The target was a thioredoxin-like fold domain-containing protein from Actinomycetota, possibly one domain of a longer chain. The binder was a nanobody, a single antibody domain that usually grips its target with three loops, CDR1 to CDR3. Both chains are numbered sequentially from the first residue shown, not by an antibody scheme.

Target sequence: MWKGDWTVQHLKVFVKQDCQKCPAAKEVASRFPATEIYDVEQADGLAEAAYYSVMCTPSIVVVDEGGSEVFAWRCSVPTPGDISEHIN

Starting design: QVQLQESGGGLVQAGGSLRLSCAASGITISGAWVAWYRQTPGKQRERIAIIVWGDTKFYVDSVKGRFTISRDDAKNTMYLQMNSLIPEDTAVYYCNLLALVGDRVLSFWGRGTQVTVSS

This is the structural model for those sequences.
């Protein structure tokens, strides 16, 4: 994982197995180098979803280097342009 | 209209216990995420405990082993059992309900109840 991009902002993508829109969310987020993918059906993914109040999938959360939420798309898939407007 | 009402706060000696209750009306808590937050003057409100899917519970380190969050869906009520209280637990405690309605996550808050722990 590239640490240089982590010093600004990065994406947390929340998904689950039986999720029709999740492949699209992963594809859009993959265009951004600093991206983490969390499966909410796994213990660590559920813990992360609980931390950011993610009740639905897919969700994409923009976090700063300290892990604080800057912006989020919950229950939806943003465009790459939408993401670019909220991440540096 | 959704309302959350906390009760059970008050003054307690260090080492003591309190049980907070939060009764919901206008919405069933079944299927929702339920949480407790606390706030001291001059600080941001901090989430200290939450129940998410599958009755899975998460706590901040400062309360692990001392506080227990629970829910009784039949009574539409959530609880916080607070044991081994210390002066640093002094705060206003708020219950919080996160409900998924369609595609929207709605957040509801109680009015808060004061807990004061004296040394």
């Amino acid at each position: 994982m590239w640490k240089g991009d982590w010093t600004v902002q990065h994406l947390k993508v929340f998904v689950k197995q039986d999720c029709q829109k999740c492949p699209a969310a992963k594809e859009v987020a993959s265009r951004f180098p600093a991206t983490e993918i969390y499966d909410v059906e796994q213990a660590d993914g559920l813990a992360e979803a609980a931390y950011y109040s993610v009740m639905c999938t897919p969700s994409i959360v923009v976090v700063d280097e300290g892990g604080s939420e800057v912006f989020a798309w919950r229950c939806s898939v943003p465009t790459p342009g939408d993401i670019s407007e909220h991440i540096n | 209209q959704v309302q959350l009402q906390e009760s059970g706060g008050g003054l307690v000696q260090a080492g003591g216990s309190l049980r907070l209750s939060c009764a919901a009306s206008g919405i069933t808590i079944s299927g929702a995420w339920v949480a407790w937050y606390r706030q001291t003057p001059g600080k941001q409100r901090e989430r200290i405990a939450i129940i998410v899917w599958g009755d899975t519970k998460f706590y901040v380190d400062s309360v692990k082993g001392r506080f227990t969050i629970s829910r009784d869906d039949a009574k539409n009520t959530m609880y916080l059992q607070m044991n081994s209280l210390i002066p640093e637990d002094t705060a206003v405690y708020y219950c919080n309900l996160l409900a998924l309605v369609g595609d929207r996550v709605l957040s509801f808050w109680g009015r808060g109840t004061q807990v004061t722990v004296s040394s």

Whether a mutant helped or hurt binding was computed, not measured: a structure prediction model built each complex, and its scoring of the interface gave the verdict.

In the starting model, the nanobody sat across a mostly nonpolar patch of the target, formed by the helical residues L46, A47, A49 and A50 and the loop residues S53 to C56. W33 in CDR1 lay against A49, A50, S53, V54 and M55. From CDR2, V52 touched L46 and A50, W53 reached V40, L46 and M55, T56 met L46, and F58 covered L46, A47 and A50. CDR3 added L100 against C56 and V105 against M55. The framework residue R47 hydrogen-bonded through its side chain to the backbone of A50.

The first mutant combined V52G in CDR2 with V105T in CDR3. V52 had rested on L46 and A50, and V105 on M55. Predicted binding was improved, so G52 and T105 entered the parent. G52 kept only a marginal contact with L46, while T105 hydrogen-bonded to the backbone of S53 and still touched M55. W33 now reached V40 and L46, and R47 switched its hydrogen bond to the backbone of A47. A plausible reason is that the smaller glycine let the tryptophan sit closer to the helix, though the two substitutions were not tested apart.

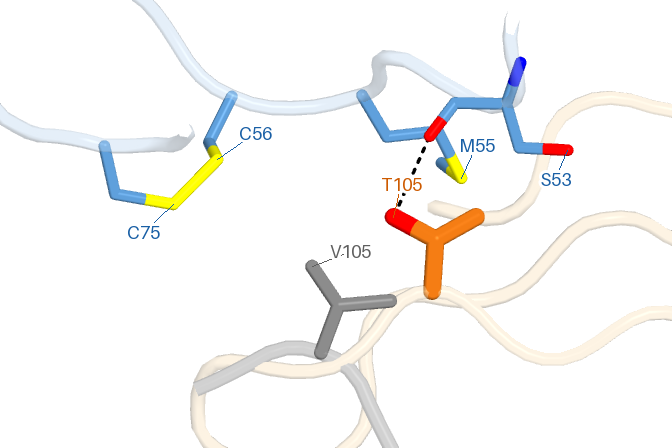
V105T, with the old side chain in gray, the new one in orange and the target's S53, M55, C56 and C75 in blue. Each close-up shows one of several predicted models, with close polar atoms joined by dashes; the description keeps to bonds found in a majority of the models.

Next came A32Y in CDR1 with G52I in CDR2. In the parent, A32 grazed M55 and G52 grazed L46, so both sites were close to the target without contributing much. The pair scored far below the parent, and the model could no longer place the nanobody with confidence. Both substitutions added considerable bulk at close quarters, which may have been the trouble.

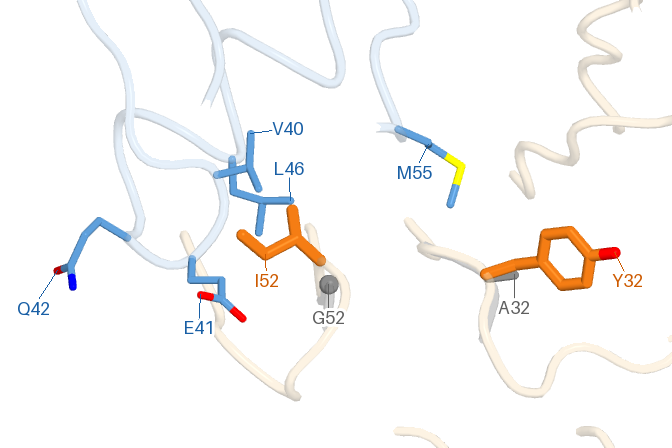
G52I and A32Y laid onto the parent's pose, near the target's V40, E41, Q42, L46 and M55.

The third mutant carried four substitutions: W33I, I51F, T56Q and T105Q. W33 was the broadest contact, spanning V40, L46, A49, A50, V54 and M55. I51 only brushed L46, T56 touched E41, Q42 and L46 and hydrogen-bonded to the backbone of E41, and T105 had its bond to S53. Predicted affinity fell steeply, with no dependable pose. Isoleucine is smaller than tryptophan and lacks its aromatic face, so W33I may have cost much of the contact, but four simultaneous changes cannot be untangled.

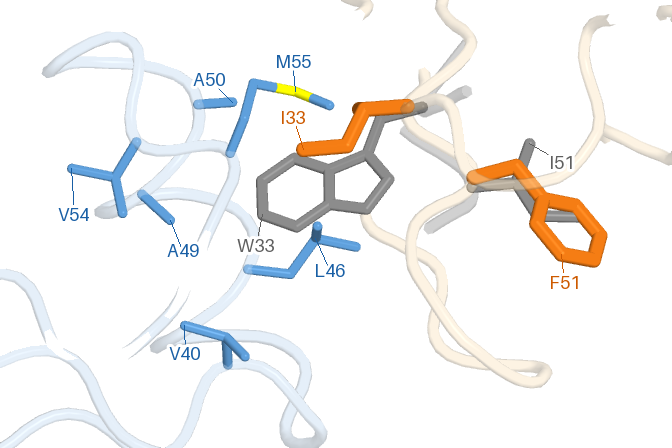
W33I and I51F beside the target's V40, L46, A49, A50, V54 and M55.

G52Y and L98Q followed. G52 still lay lightly by L46, and L98 in CDR3 rested on A50. This mutant came out far behind in the prediction, again without a trustworthy placement. Tyrosine is far larger than glycine, and glutamine puts a polar group where a nonpolar side chain had met an alanine; either could have hurt.

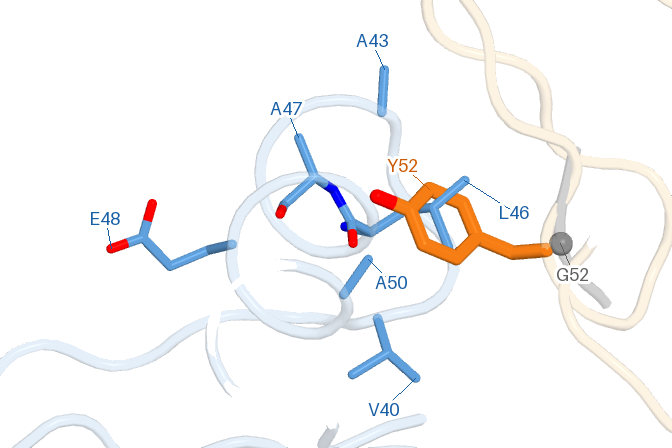
G52Y laid onto the parent's pose, near the target's V40, A43, L46, A47, E48 and A50.

Another four-part mutant joined F58Y, L98M, A99V and S107E. F58 now touched A43 and A47, L98 touched A50, A99 skimmed M55, and S107 had no steady contact. The mutant scored above the parent, and all four substitutions were carried forward. Y58 kept the same two alanines, V99 still skimmed M55, and E107 came just within reach of S53. The clearest change was at M98, which met S53 and M55 as well as A50. Methionine's long, nonpolar side chain may account for that wider contact, but the gain belongs to the set.

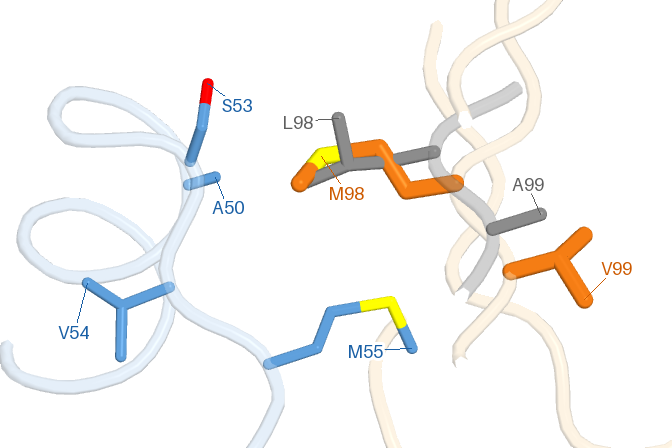
L98M and A99V beside the target's A50, S53, V54 and M55.

The parent was then given G52L, V99S, D103E and T105L. G52 and V99 made only light contact, with L46 and M55 respectively; D103 touched C75, and T105 touched M55. This mutant is expected to hurt binding badly, and its pose was unresolved. D103E preserved the negative charge but lengthened the side chain, while G52L added bulk at a site where isoleucine and tyrosine had already appeared in failing combinations. Crowding is a reasonable suspicion, not a demonstrated cause.

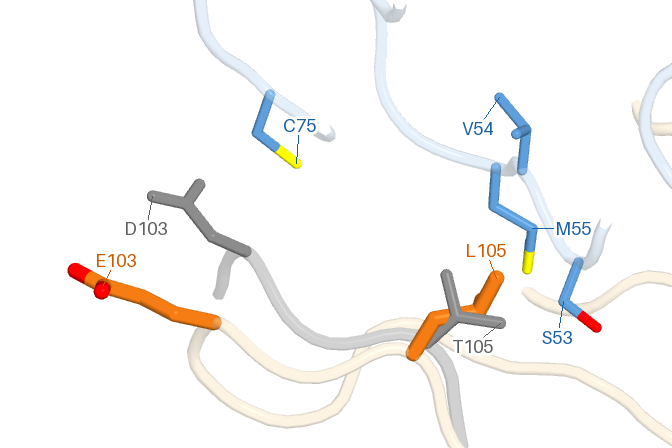
D103E and T105L laid onto the parent's pose, near the target's S53, V54, M55 and C75.

W33L, W53S, Y58I and D103V were tried together. W33 held its broad patch from V40 to M55, W53 touched K16, V40 and M55, Y58 covered A43 and A47, and D103 met C75. Predicted binding was greatly reduced, and the interface could not be modelled reliably. The mutant removed three aromatic side chains and one charge, so a loss of contact surface is a likely contributor.

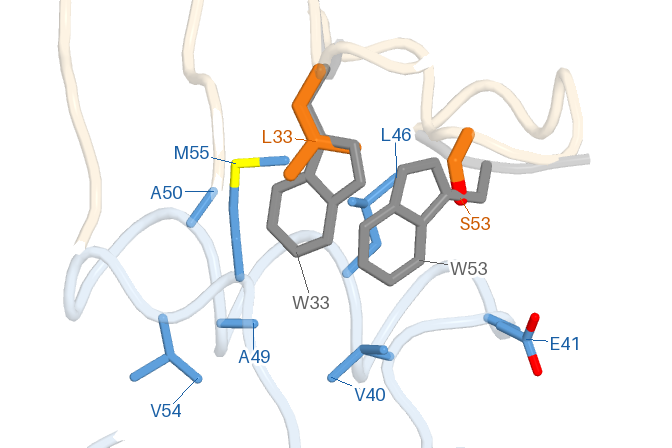
W33L and W53S laid onto the parent's pose, near the target's V40, E41, L46, A49, A50, V54 and M55.

The next pair was T56V in CDR2 and G102N in CDR3. T56 touched E41, Q42, A43 and L46 and hydrogen-bonded to the backbone of E41; G102 had no steady contact. The pair came out ahead in the prediction, and V56 and N102 joined the parent. V56 kept E41, Q42 and A43 but gave up both L46 and the hydrogen bond, and N102 still touched nothing steadily. The contacts therefore do not explain the gain.

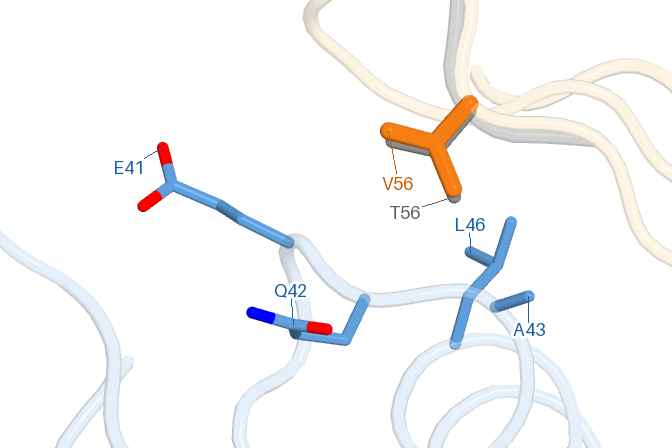
T56V beside the target's E41, Q42, A43 and L46.

G31M, G52K, Y58E and V99A came next. G31 and V99 each skimmed M55, G52 skimmed L46, and Y58 lay on A43 and A47. Predicted affinity dropped far below the parent's, and no reliable pose emerged. Y58E replaced an aromatic ring with a negative charge in a region that already contains the target's acidic E41 and D44, a poor match on charge, though three other substitutions shared the result.

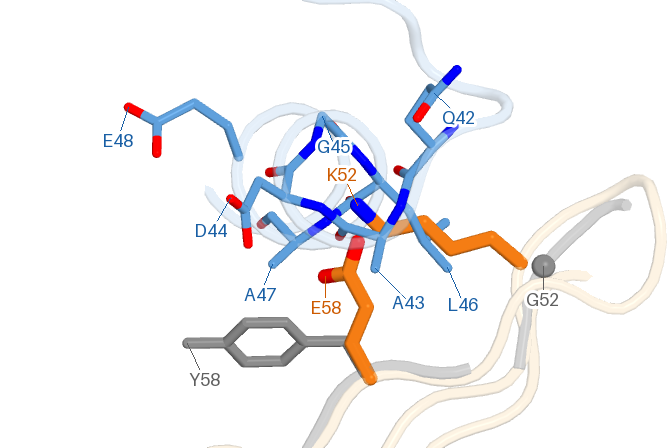
Y58E and G52K laid onto the parent's pose, near the target's Q42, A43, D44, G45, L46, A47 and E48.

V99F and D103Y altered CDR3 alone. V99 had its light contact with M55, and D103 touched C75. The mutant scored far below the parent, with its placement lost. Both new side chains were large aromatics, and D103Y also removed a negative charge, so excess size, lost charge or both may be to blame.

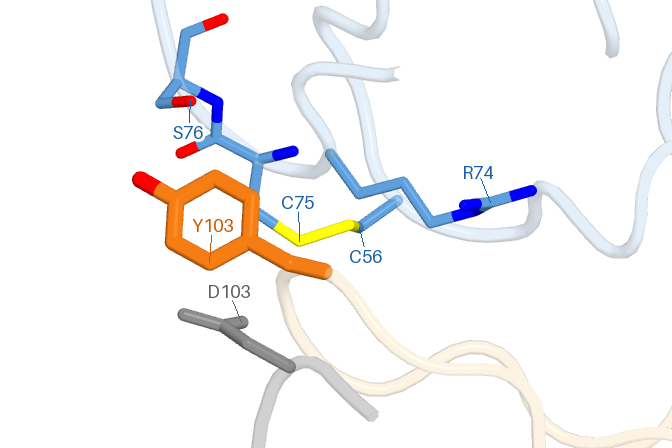
D103Y laid onto the parent's pose, near the target's C56, R74, C75 and S76.

V56L was paired with V99W. V56 touched E41, Q42 and A43, and V99 grazed M55. Predicted binding was again much reduced, without a confident arrangement. Leucine is only modestly larger than valine, whereas tryptophan is much larger, so the crowding may have come mainly from position 99; the pair does not settle it.

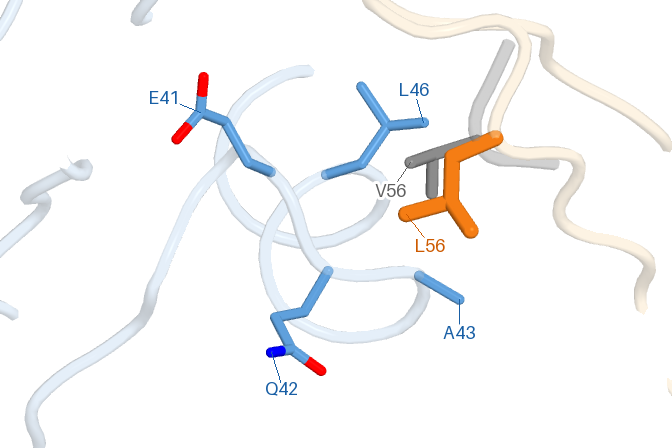
V56L laid onto the parent's pose, near the target's E41, Q42, A43 and L46.

Y58F and V99A returned two positions to their starting residues. Y58 covered A43 and A47, and V99 lay lightly by M55. The mutant fell behind the parent in the prediction, though not drastically. F58 and A99 showed the same contacts as the residues they replaced, so the contact pattern offers no explanation. The substitutions removed a hydroxyl and a little nonpolar bulk, and either loss might matter.

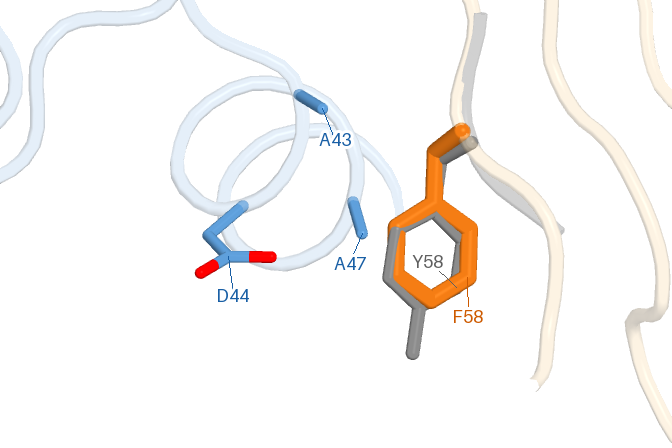
Y58F beside the target's A43, D44 and A47.

G31A and I50N came together. G31 barely reached M55, while I50 rested on L46. The combination is expected to hurt binding severely, and the model gave no firm pose. I50N set a polar side chain against a leucine, an unfavorable pairing, although G31A may have contributed.

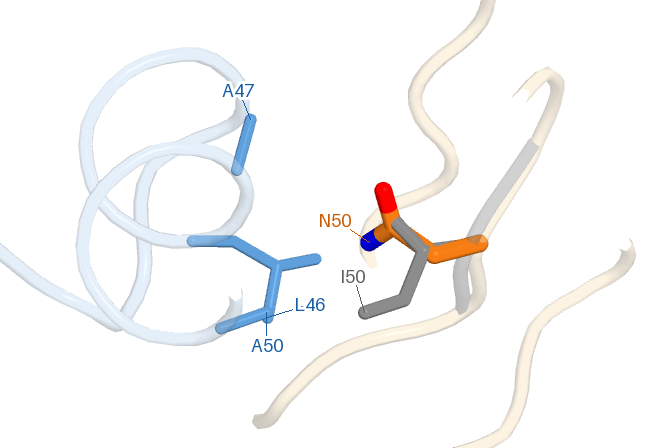
I50N laid onto the parent's pose, near the target's L46, A47 and A50.

D103N and T105I changed CDR3. D103 touched C75, and T105 touched M55. Predicted affinity fell far below the parent's, even though the pose remained readable. N103 kept C75, and I105 actually gained S53 and V54, while W33 lost V40 and M98 lost S53. More contact at one position did not rescue the design; the lost negative charge of D103 or the lost polarity of T105 may have counted.

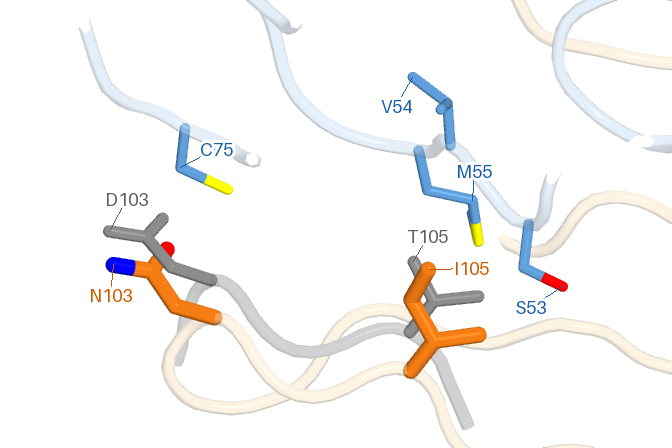
T105I and D103N beside the target's S53, V54, M55 and C75.

G52V restored the starting valine and was joined by V99A. G52 grazed L46, and V99 grazed M55. The mutant ranked far behind the parent in the prediction. V52 gained a fuller contact with L46, as did V56, but the whole pose shifted: W33 lost V40 and L46 and picked up S53, and R47 moved its hydrogen bond from the backbone of A47 to that of A50. The added bulk at position 52 may have displaced the nanobody.

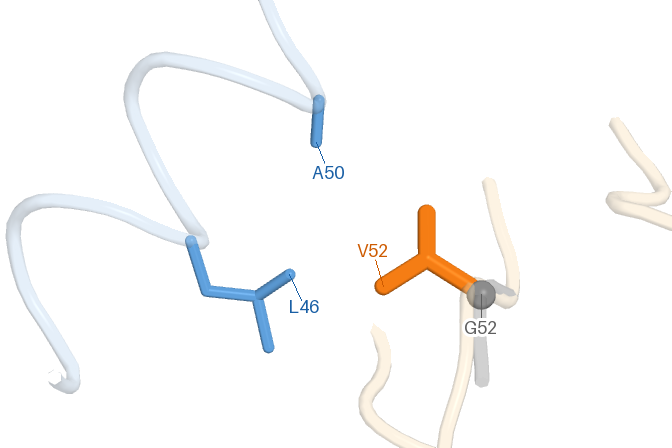
G52V, with the parent laid onto the new pose, beside the target's L46 and A50.

I50V and Y58V trimmed CDR2. I50 rested on L46, and Y58 on A43 and A47. Predicted binding was sharply reduced, and the pose was no longer dependable. Valine is smaller than isoleucine and lacks tyrosine's ring, so lost contact surface is the likeliest reading.

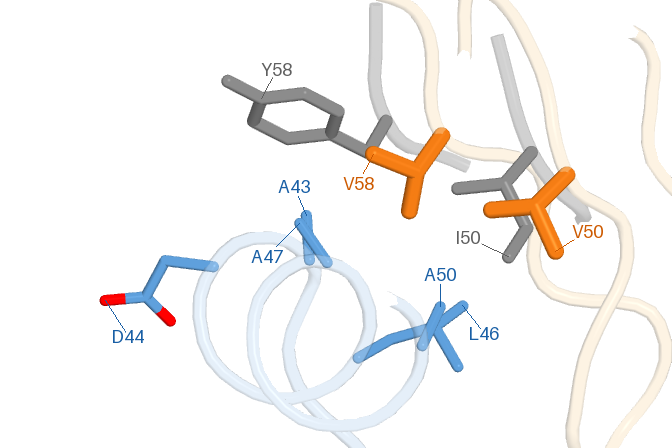
Y58V and I50V beside the target's A43, D44, L46, A47 and A50.

The best design was thus the parent that emerged from T56V and G102N, carrying eight substitutions relative to the start. Its predicted binding was far better than the starting design's, and its modelled interface was confident.

Final design: QVQLQESGGGLVQAGGSLRLSCAASGITISGAWVAWYRQTPGKQRERIAIIGWGDVKYYVDSVKGRFTISRDDAKNTMYLQMNSLIPEDTAVYYCNLMVLVNDRTLEFWGRGTQVTVSS

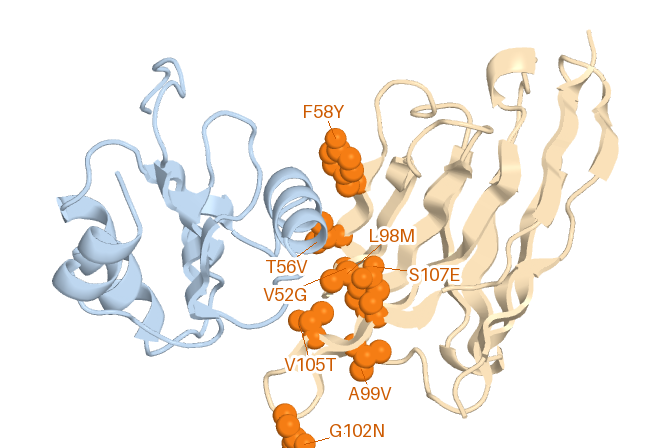
The whole final complex, with the target in pale blue, the nanobody in pale orange and the side chains that differ from the start as orange spheres.

For this target, the predictions favor a broad nonpolar and aromatic surface. W33 anchors it across V40, L46, A49, A50, V54 and M55, W53 extends it to K16, V40 and M55, and every mutant that replaced either tryptophan did poorly. I50 suits L46, and neither asparagine nor the smaller valine served in its place. At position 58, an aromatic ring over A43 and A47 is favored, with tyrosine perhaps better than phenylalanine. M98 provides long, flexible nonpolar contact with A50, S53 and M55, and L100 adds M55 and C56.

Small side chains matter as well. Glycine is favored at position 52: isoleucine, tyrosine, leucine, lysine and valine all appeared in losing mutants. Valine looks suitable at 56 and 99, where larger replacements fared badly in combination. D103 beside C75 and T105 beside M55 are best kept, since every later change there accompanied a loss, and R47 should stay free to hydrogen-bond to the backbone of A47. The main things to avoid are bulk at 52, polar or charged groups against the leucine and alanines, and the loss of aromatic surface. Because nearly every mutant combined substitutions, these are preferences to test singly, not settled rules.